# Nanobody variants against a plant short-chain dehydrogenase

Target, a short-chain dehydrogenase from Mesangiospermae (possibly one domain of it): MRGHNSMENQGKKVLLTSNGDEISINIAYHLAQRGCRLVLMGNEGQLRSAADKIKGSLSGVVSVEVVGLDMEEESEAVFDDAVEKARRVLGNLDAFVNCYSYEGELTD

Starting nanobody, numbered sequentially along the chain: EVQLVESGGGLVQAGGSLRLSCAASGSFTSLSINRWYRQAPGKQRELVASIRFAGRKYYVDSVKGRFTISRDNAENTLYLQMNSLKPEDTAVYYCWDRKNILSRDSYWGQGTQVTVSS

A model of the two together, with the target as the first chain:
């Protein structure tokens, strides 16, 4: 039985990849406002600033964490480390929101 | 639970080509991470190629330019095109799937043998 009780809605776990742009941060704000537990992945400095602003703008307990990852990183080991950091924060993932665009994506 | 079945392995002469397929019983999605690994006799299983979220592809140096990983989400099939094969590529090749990039759940196929003779 699936319900919308407080345990199921205890903050859907969301990974959001971002360039740090205004649109992606606004999406993160809305998700945090709805009680989601967020990890923002991308440029660590930009996203920590954004996470701080989101936490400062919202009343109550919000969970917005940052995992740095150069989204163009070629090393699979470095990529796996970032994913593991996100897992340690979130445990599992209920949704993935990709707000980052790779240069040259046309071939994939 | 996902079942993965590899096919397309075999014996090939050095310089030859093979295309490996991995059929999944479940769906691949944009959340999925898919990889090919290989294990030569007496060695540890090693990464060969990966597709990350958003379709980004990565290869170990020893296969760059020779191997191509691809995924057909409509057919739930992962591929590895192997060109310019070398005897050093001889191994059992394994398909690997993680449906959700943060999930602990990952699945291995049973493997397909690739043998490259000189």
């Amino acid at each position: 039985m699936r319900g919308h009780n407080s345990m199921e809605n205890q903050g859907k776990k969301v990974l959001l990849t971002s360039n740090g742009d205004e649109i992606s941060i606004n999406i993160a704000y809305h998700l945090a406002q709805r009680g989601c537990r967020l990890v923002l992945m991308g440029n660590e400095g930009q996203l920590r600033s954004a996470a701080d602003k989101i936490k400062g703008s919202l009343s109550g307990v919000v969970s917005v964490e940052v995992v740095g990852l150069d989204m163009e990183e070629e090393s699979e080991a470095v990529f796996d480390d970032a994913v593991e950091k996100a897992r340690r924060v979130l445990g599992n993932l209920d949704a993935f929101v990709n707000c980052y665009s790779y240069e040259g994506e046309l071939t994939d | 639970e996902v079942q993965l079945v590899e096919s397309g392995g075999g014996l090939v002469q050095a310089g030859g080509s093979l295309r490996l397929s991995c059929a999944a019983s479940g769906s691949f999605t944009s959340l999925s991470i898919n990889r090919w690994y290989r294990q030569a006799p007496g060695k540890q299983r090693e990464l060969v190629a990966s597709i990350r979220f958003a379709g980004r592809k990565y290869y170990v140096d020893s296969v760059k330019g020779r191997f191509t990983i691809s995924r057909d989400n409509a057919e739930n099939t992962l591929y590895l095109q192997m060109n310019s094969l070398k005897p050093e590529d001889t191994a059992v090749y394994y398909c690997w799937d993680r449906k959700n990039i943060l999930s602990r759940d990952s699945y291995w196929g049973q493997g397909t043998q690739v043998t490259v003779s000189s």

All structures and binding effects described here were predicted by computation, not measured.

## R to N at position 52, R to I at position 98

Binder R52, in CDR2, formed a salt bridge with target E76, hydrogen-bonded to the E73 backbone and packed against F79. Binder R98, in CDR3, lay near the like-charged target R87. Predicted affinity after these mutations fell far below that of the starting design, which remained the working design. No reliable pose emerged. Losing the R52 contacts probably outweighed any relief of repulsion.

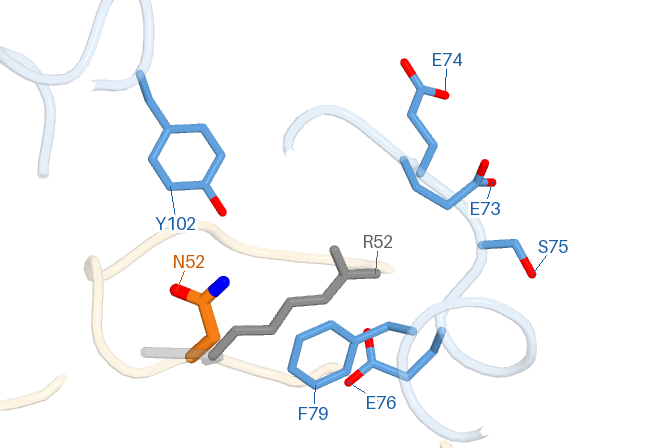
R to N at position 52, overlaid on the earlier pose near target E73, E76 and F79, with the old side chain gray, the new orange and target residues blue. Each close-up shows one of several predicted models, with close polar atoms joined by dashes; the description keeps to bonds found in a majority of the models.

## R to F at position 56, N to L at position 100

Binder R56, in CDR2, touched target Y102, and binder N100, in CDR3, touched target L93. Following both mutations, the modelled complex was more stable, and this variant became the working design.

F56 packed against target M71, Y100 and Y102, while L100 had no persistent partner. Binder R104 gained a salt bridge to target E84, and binder I101 lost contact with target L15. An aromatic ring plausibly suited the methionine and tyrosines, although neither mutation was tested alone.

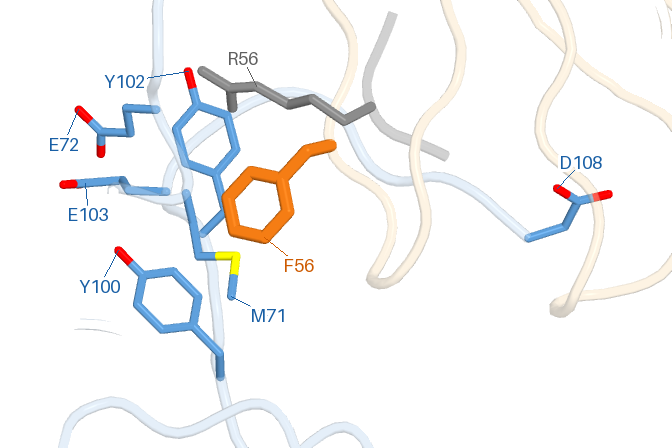
R to F at position 56, with target M71, Y100 and Y102.

## Y to L at position 58

Binder Y58, in CDR2, hydrogen-bonded to the target E74 backbone and packed against E74 and E76. The mutation was classified as roughly neutral for predicted affinity and was not kept. L58 preserved both packing contacts, while binder F56 lost target Y100. The missing hydrogen bond apparently mattered little.

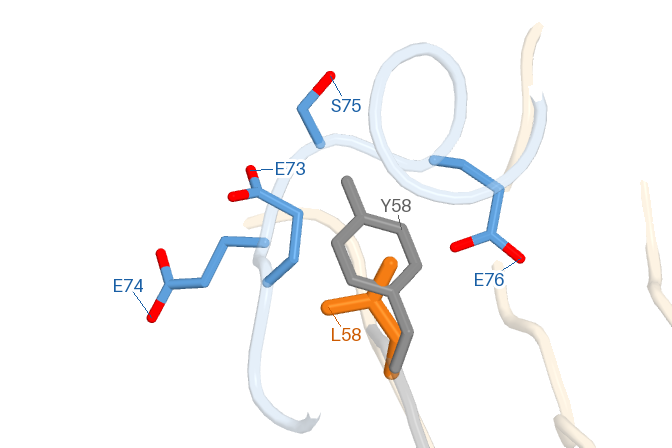
Y to L at position 58, with target E74 and E76.

## R to S at position 52, A to K at position 54

Binder R52 bridged to target E76, while binder A54 only grazed target F96 and N98. Predicted affinity stood far below that of the working design, and no dependable pose was found. Serine could not supply the salt bridge, and lysine may have crowded its neighbors.

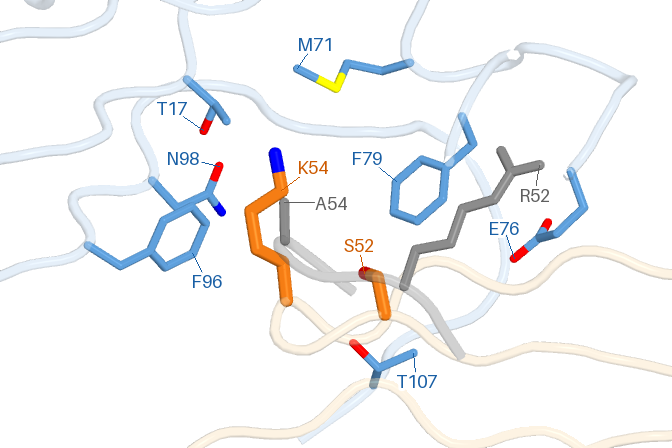
R to S at position 52 and A to K at position 54, overlaid on the earlier pose near target E76, F96 and N98.

## F to G at position 53, L to P at position 102

Binder F53, in CDR2, packed against target T17, M41, M71, F79 and F96. Binder L102, in CDR3, touched target A86, R87, L90, N92 and L93. Following the mutations, the modelled complex was less stable.

The pose shifted, leaving G53 brushing target Y102 and the P102 backbone hydrogen-bonded to target R87. Binder L31 moved against target T17 and M71, but binder I33 lost target F79 and binder R35 lost its bridge to target D80. Removing two large hydrophobic side chains probably left the surface poorly filled.

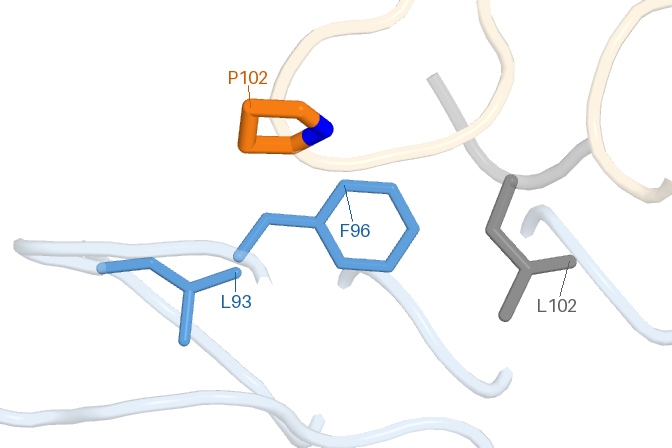
L to P at position 102, with the old binder overlaid on the new pose near target L93 and F96.

## L to N at position 31

Binder L31, in CDR1, packed against target F96. The mutation was classified as strongly reducing predicted affinity, and it yielded no credible pose. A polar amide may have suited this hydrophobic spot poorly, or may have disturbed the loop.

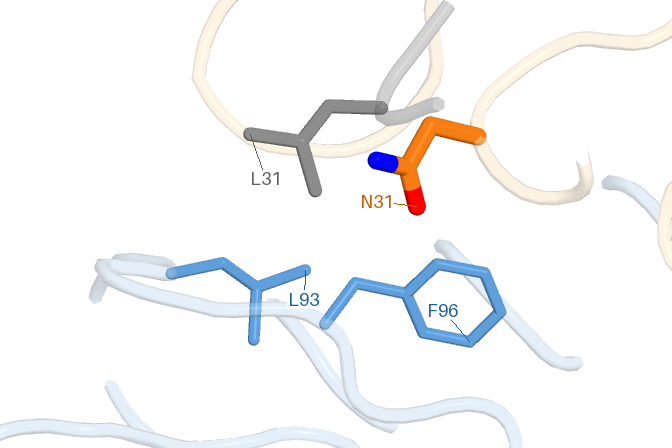
L to N at position 31, with target L93 and F96.

## R to H at position 52, A to Q at position 54

Binder R52 contacted target E73, E76 and F79, and binder A54 lay at the edge of target F96 and N98. Computed affinity dropped far below that of the working design, with no trustworthy pose. Histidine, shorter and mostly neutral, was probably a poor substitute for arginine; the glutamine's effect could not be separated.

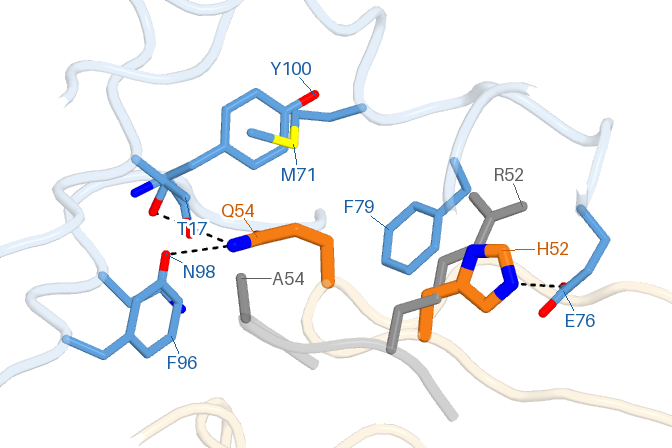
R to H at position 52 and A to Q at position 54, with target E76, F96 and N98.

## S to T at position 30, R to H at position 35, K to D at position 57

Binder S30 had no lasting contact, binder R35 in CDR1 formed salt bridges with target E76 and D80, and binder K57 touched target T107. Following the three mutations, the modelled complex was much less stable, and its pose was uncertain. Trading positive charge for negative near an acidic helix was a likely cause.

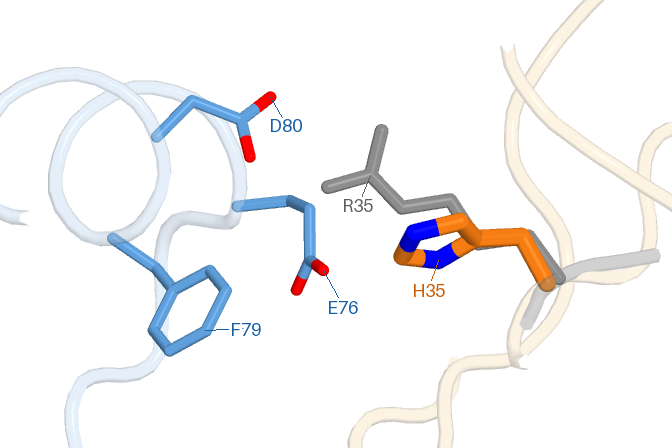
R to H at position 35, overlaid on the earlier pose near target E76 and D80.

## S to T at position 30, F to Q at position 56, Y to R at position 58

Binder S30 lacked a steady partner, F56 lay against target M71, Y100 and Y102, and Y58 against target E74 and E76. The combination was classified as sharply lowering predicted affinity. No reliable pose remained, possibly because two packing rings had given way to flexible polar side chains.

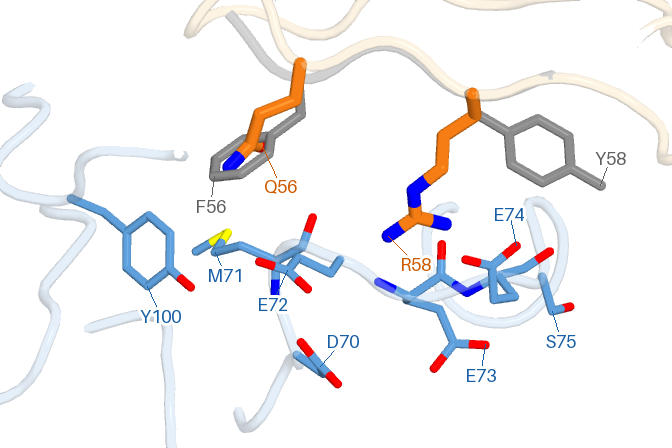
F to Q at position 56 and Y to R at position 58, overlaid on the earlier pose near target M71, E74 and Y100.

## R to M at position 52

Binder R52 combined polar bonds to target E73 and E76 with packing on F79. Predicted affinity after this single mutation stood far below that of the working design, without a convincing pose. Methionine is long but uncharged, which suggested that the position needed arginine's charge and hydrogen bonding.

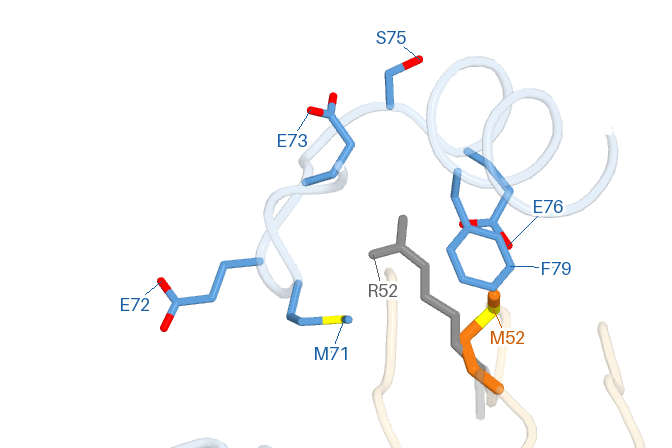
R to M at position 52, overlaid on the earlier pose near target E73, E76 and F79.

## Y to E at position 58, R to D at position 104

Binder Y58 rested on target E74 and E76. Binder R104, in CDR3, bridged to target E84 and packed against the like-charged R87. Following the mutations, the complex was predicted to be far less stable, and no pose was dependable. Both new carboxylates would have faced target glutamates, making repulsion a likely explanation.

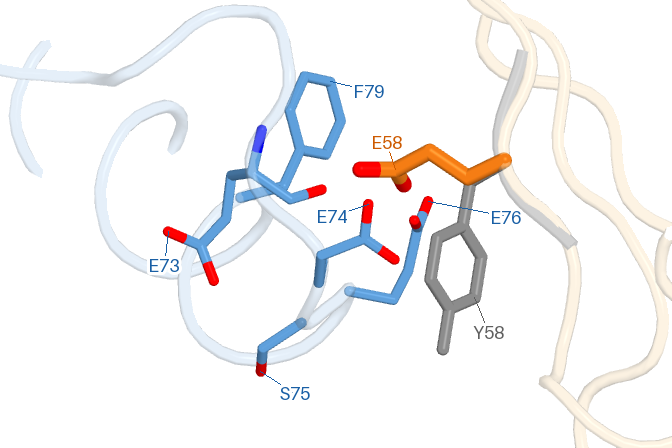
Y to E at position 58, overlaid on the earlier pose near target E74 and E76.

## R to H at position 52, F to W at position 56

Binder R52 paired with target E76, and binder F56 packed against target M71, Y100 and Y102. The pair of mutations was classified as strongly reducing predicted affinity and gave no credible pose. Losing R52 could have sufficed, so the fit of tryptophan remained unknown.

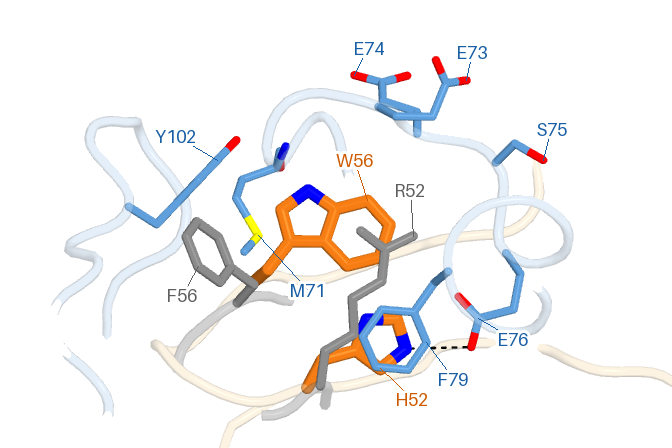
R to H at position 52 and F to W at position 56, with target M71, E76 and Y102.

## R to I at position 52, Y to E at position 58, R to L at position 104

Binder R52, Y58 and R104 contacted target E76, E74 and E84, respectively. Computed affinity lay far below that of the working design, and the pose was unresolved. Removing two salt bridges and adding an acid probably left the binder mismatched to this acidic face.

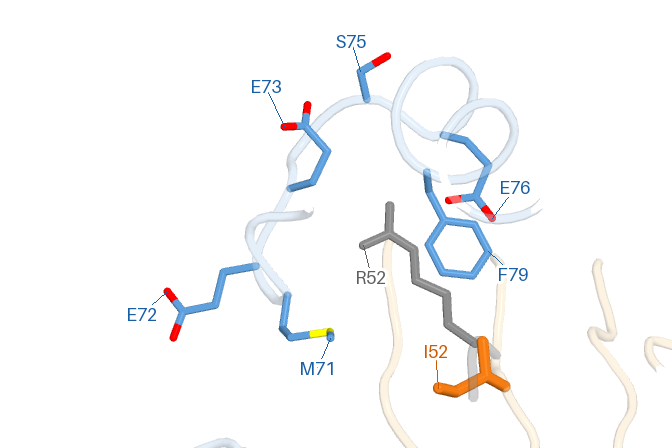
R to I at position 52, overlaid on the earlier pose near target E73, E76 and F79.

## I to L at position 101, L to G at position 102, R to W at position 104

In CDR3, binder I101 touched target F96, L102 lay against target residues including A86, L90 and L93, and R104 contacted target E84 and R87. Following the mutations, the modelled complex was more stable, and this variant became the working design.

In a shifted pose, L101 packed against target L93 and A95, and G102 made a backbone-to-backbone hydrogen bond with L93. W104 packed against target V83, A86, R87 and L93 and hydrogen-bonded to the G91 backbone. The binder S103 backbone also bonded to target N92. Glycine may have made room for tryptophan to take over much of the old L102 surface, though the mutations were not separated.

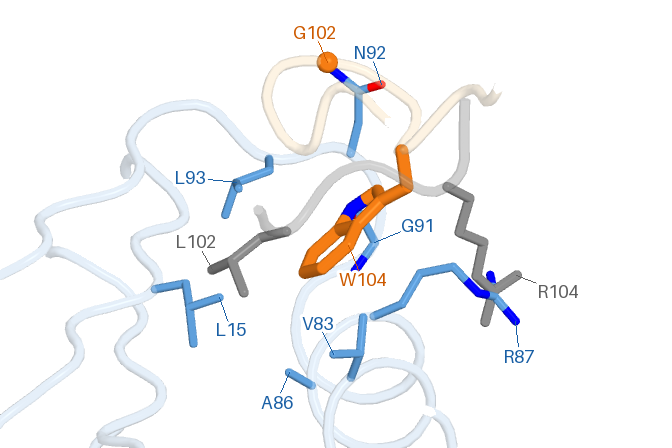
L to G at position 102 and R to W at position 104, with the old binder overlaid on the new pose near target V83, R87 and L93.

## R to G at position 35, R to I at position 52

Both binder arginines formed salt bridges with target E76, and R35 also reached D80. The mutations were classified as greatly reducing predicted affinity. No reliable pose was obtained, probably because E76 had lost both of its positive partners.

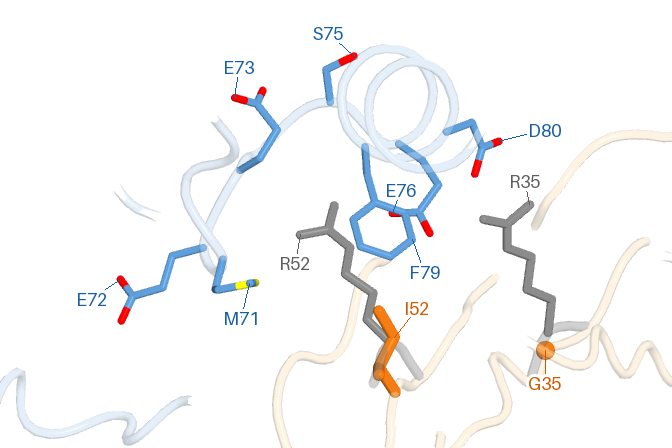
R to G at position 35 and R to I at position 52, overlaid on the earlier pose near target E76 and D80.

## S to Y at position 50

Binder S50, in CDR2, hydrogen-bonded to target E76. Predicted affinity after the mutation fell far below that of the working design, with no trustworthy pose. Tyrosine retained a hydroxyl but was probably too bulky for the space beside E76.

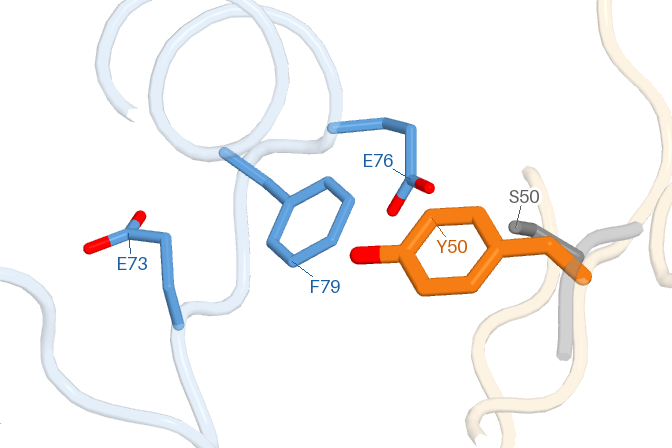
S to Y at position 50, overlaid on the earlier pose near target E76 and F79.

## G to Y at position 102, W to A at position 104

Binder G102 bonded to the target L93 backbone, and binder W104 covered target V83, A86, R87 and L93. Following the mutations, the modelled complex was less stable. Y102 kept the backbone bond and added one to target N92, but A104 only skimmed target R87 and N92. A new salt bridge between binder R98 and target E84 apparently did not offset the lost tryptophan packing.

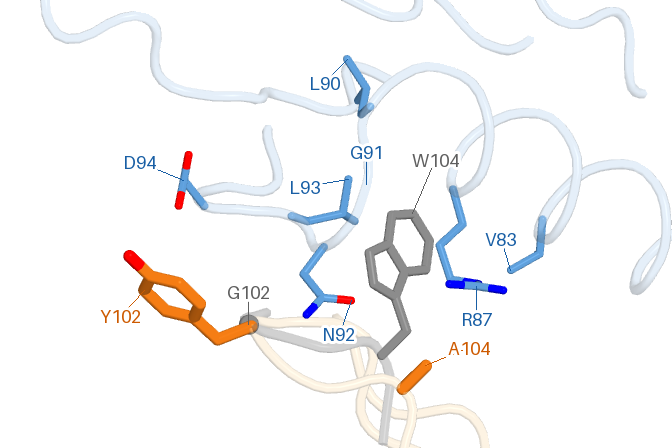
G to Y at position 102 and W to A at position 104, with target V83, R87 and L93.

## Y to L at position 58, with the revised CDR3

Binder Y58 now packed against target E74, S75 and E76, without its earlier hydrogen bond. The mutation was classified as enhancing predicted affinity and was kept.

L58 touched only target E74. Elsewhere, the binder F53 backbone bonded to target N98, binder A54 reached target Y100 and binder W104 reached target L90, while binder L31 left target F96. Since this mutation had been about neutral earlier, its benefit probably depended on the shifted pose, in which a smaller side chain may have let the binder settle.

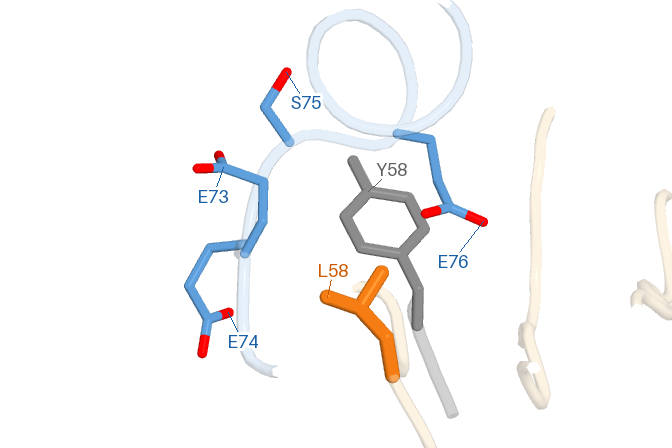
Y to L at position 58, with target E74, S75 and E76.

## Final design and what the target favored

The best design carried F56, L58, L100, L101, G102 and W104. Its predicted affinity far exceeded that of the start, and its interface was modelled with confidence.

Final sequence: EVQLVESGGGLVQAGGSLRLSCAASGSFTSLSINRWYRQAPGKQRELVASIRFAGFKLYVDSVKGRFTISRDNAENTLYLQMNSLKPEDTAVYYCWDRKLLGSWDSYWGQGTQVTVSS

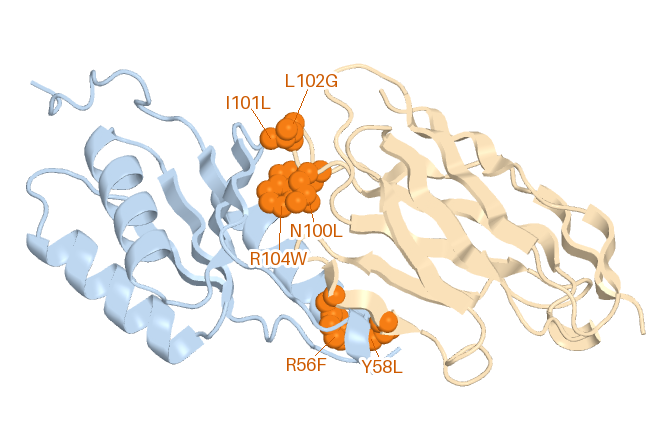
The final complex, with the target pale blue, the binder pale orange and side chains that differ from the start as orange spheres.

The predictions favored positive charge against target E76 and D80, supplied by binder R52 and R35, with a small hydrogen-bonding serine at position 50. Single mutations supported R52 and S50, whereas R35 was only changed in combination.

They also favored aromatic packing: binder F53 against target M71, F79 and F96, binder F56 against target Y102, and binder W104 against target V83, A86, L90 and L93. Glycine at binder position 102 accompanied the tryptophan, and leucines suited positions 100, 101 and, in the later pose, 58.

Changes to avoid were replacing binder R52, adding bulk at position 50 or putting a polar residue at position 31. Variants that placed acids near the target's glutamates or stripped the aromatic side chains from positions 53, 56 or 104 were also disfavored, although each carried several mutations.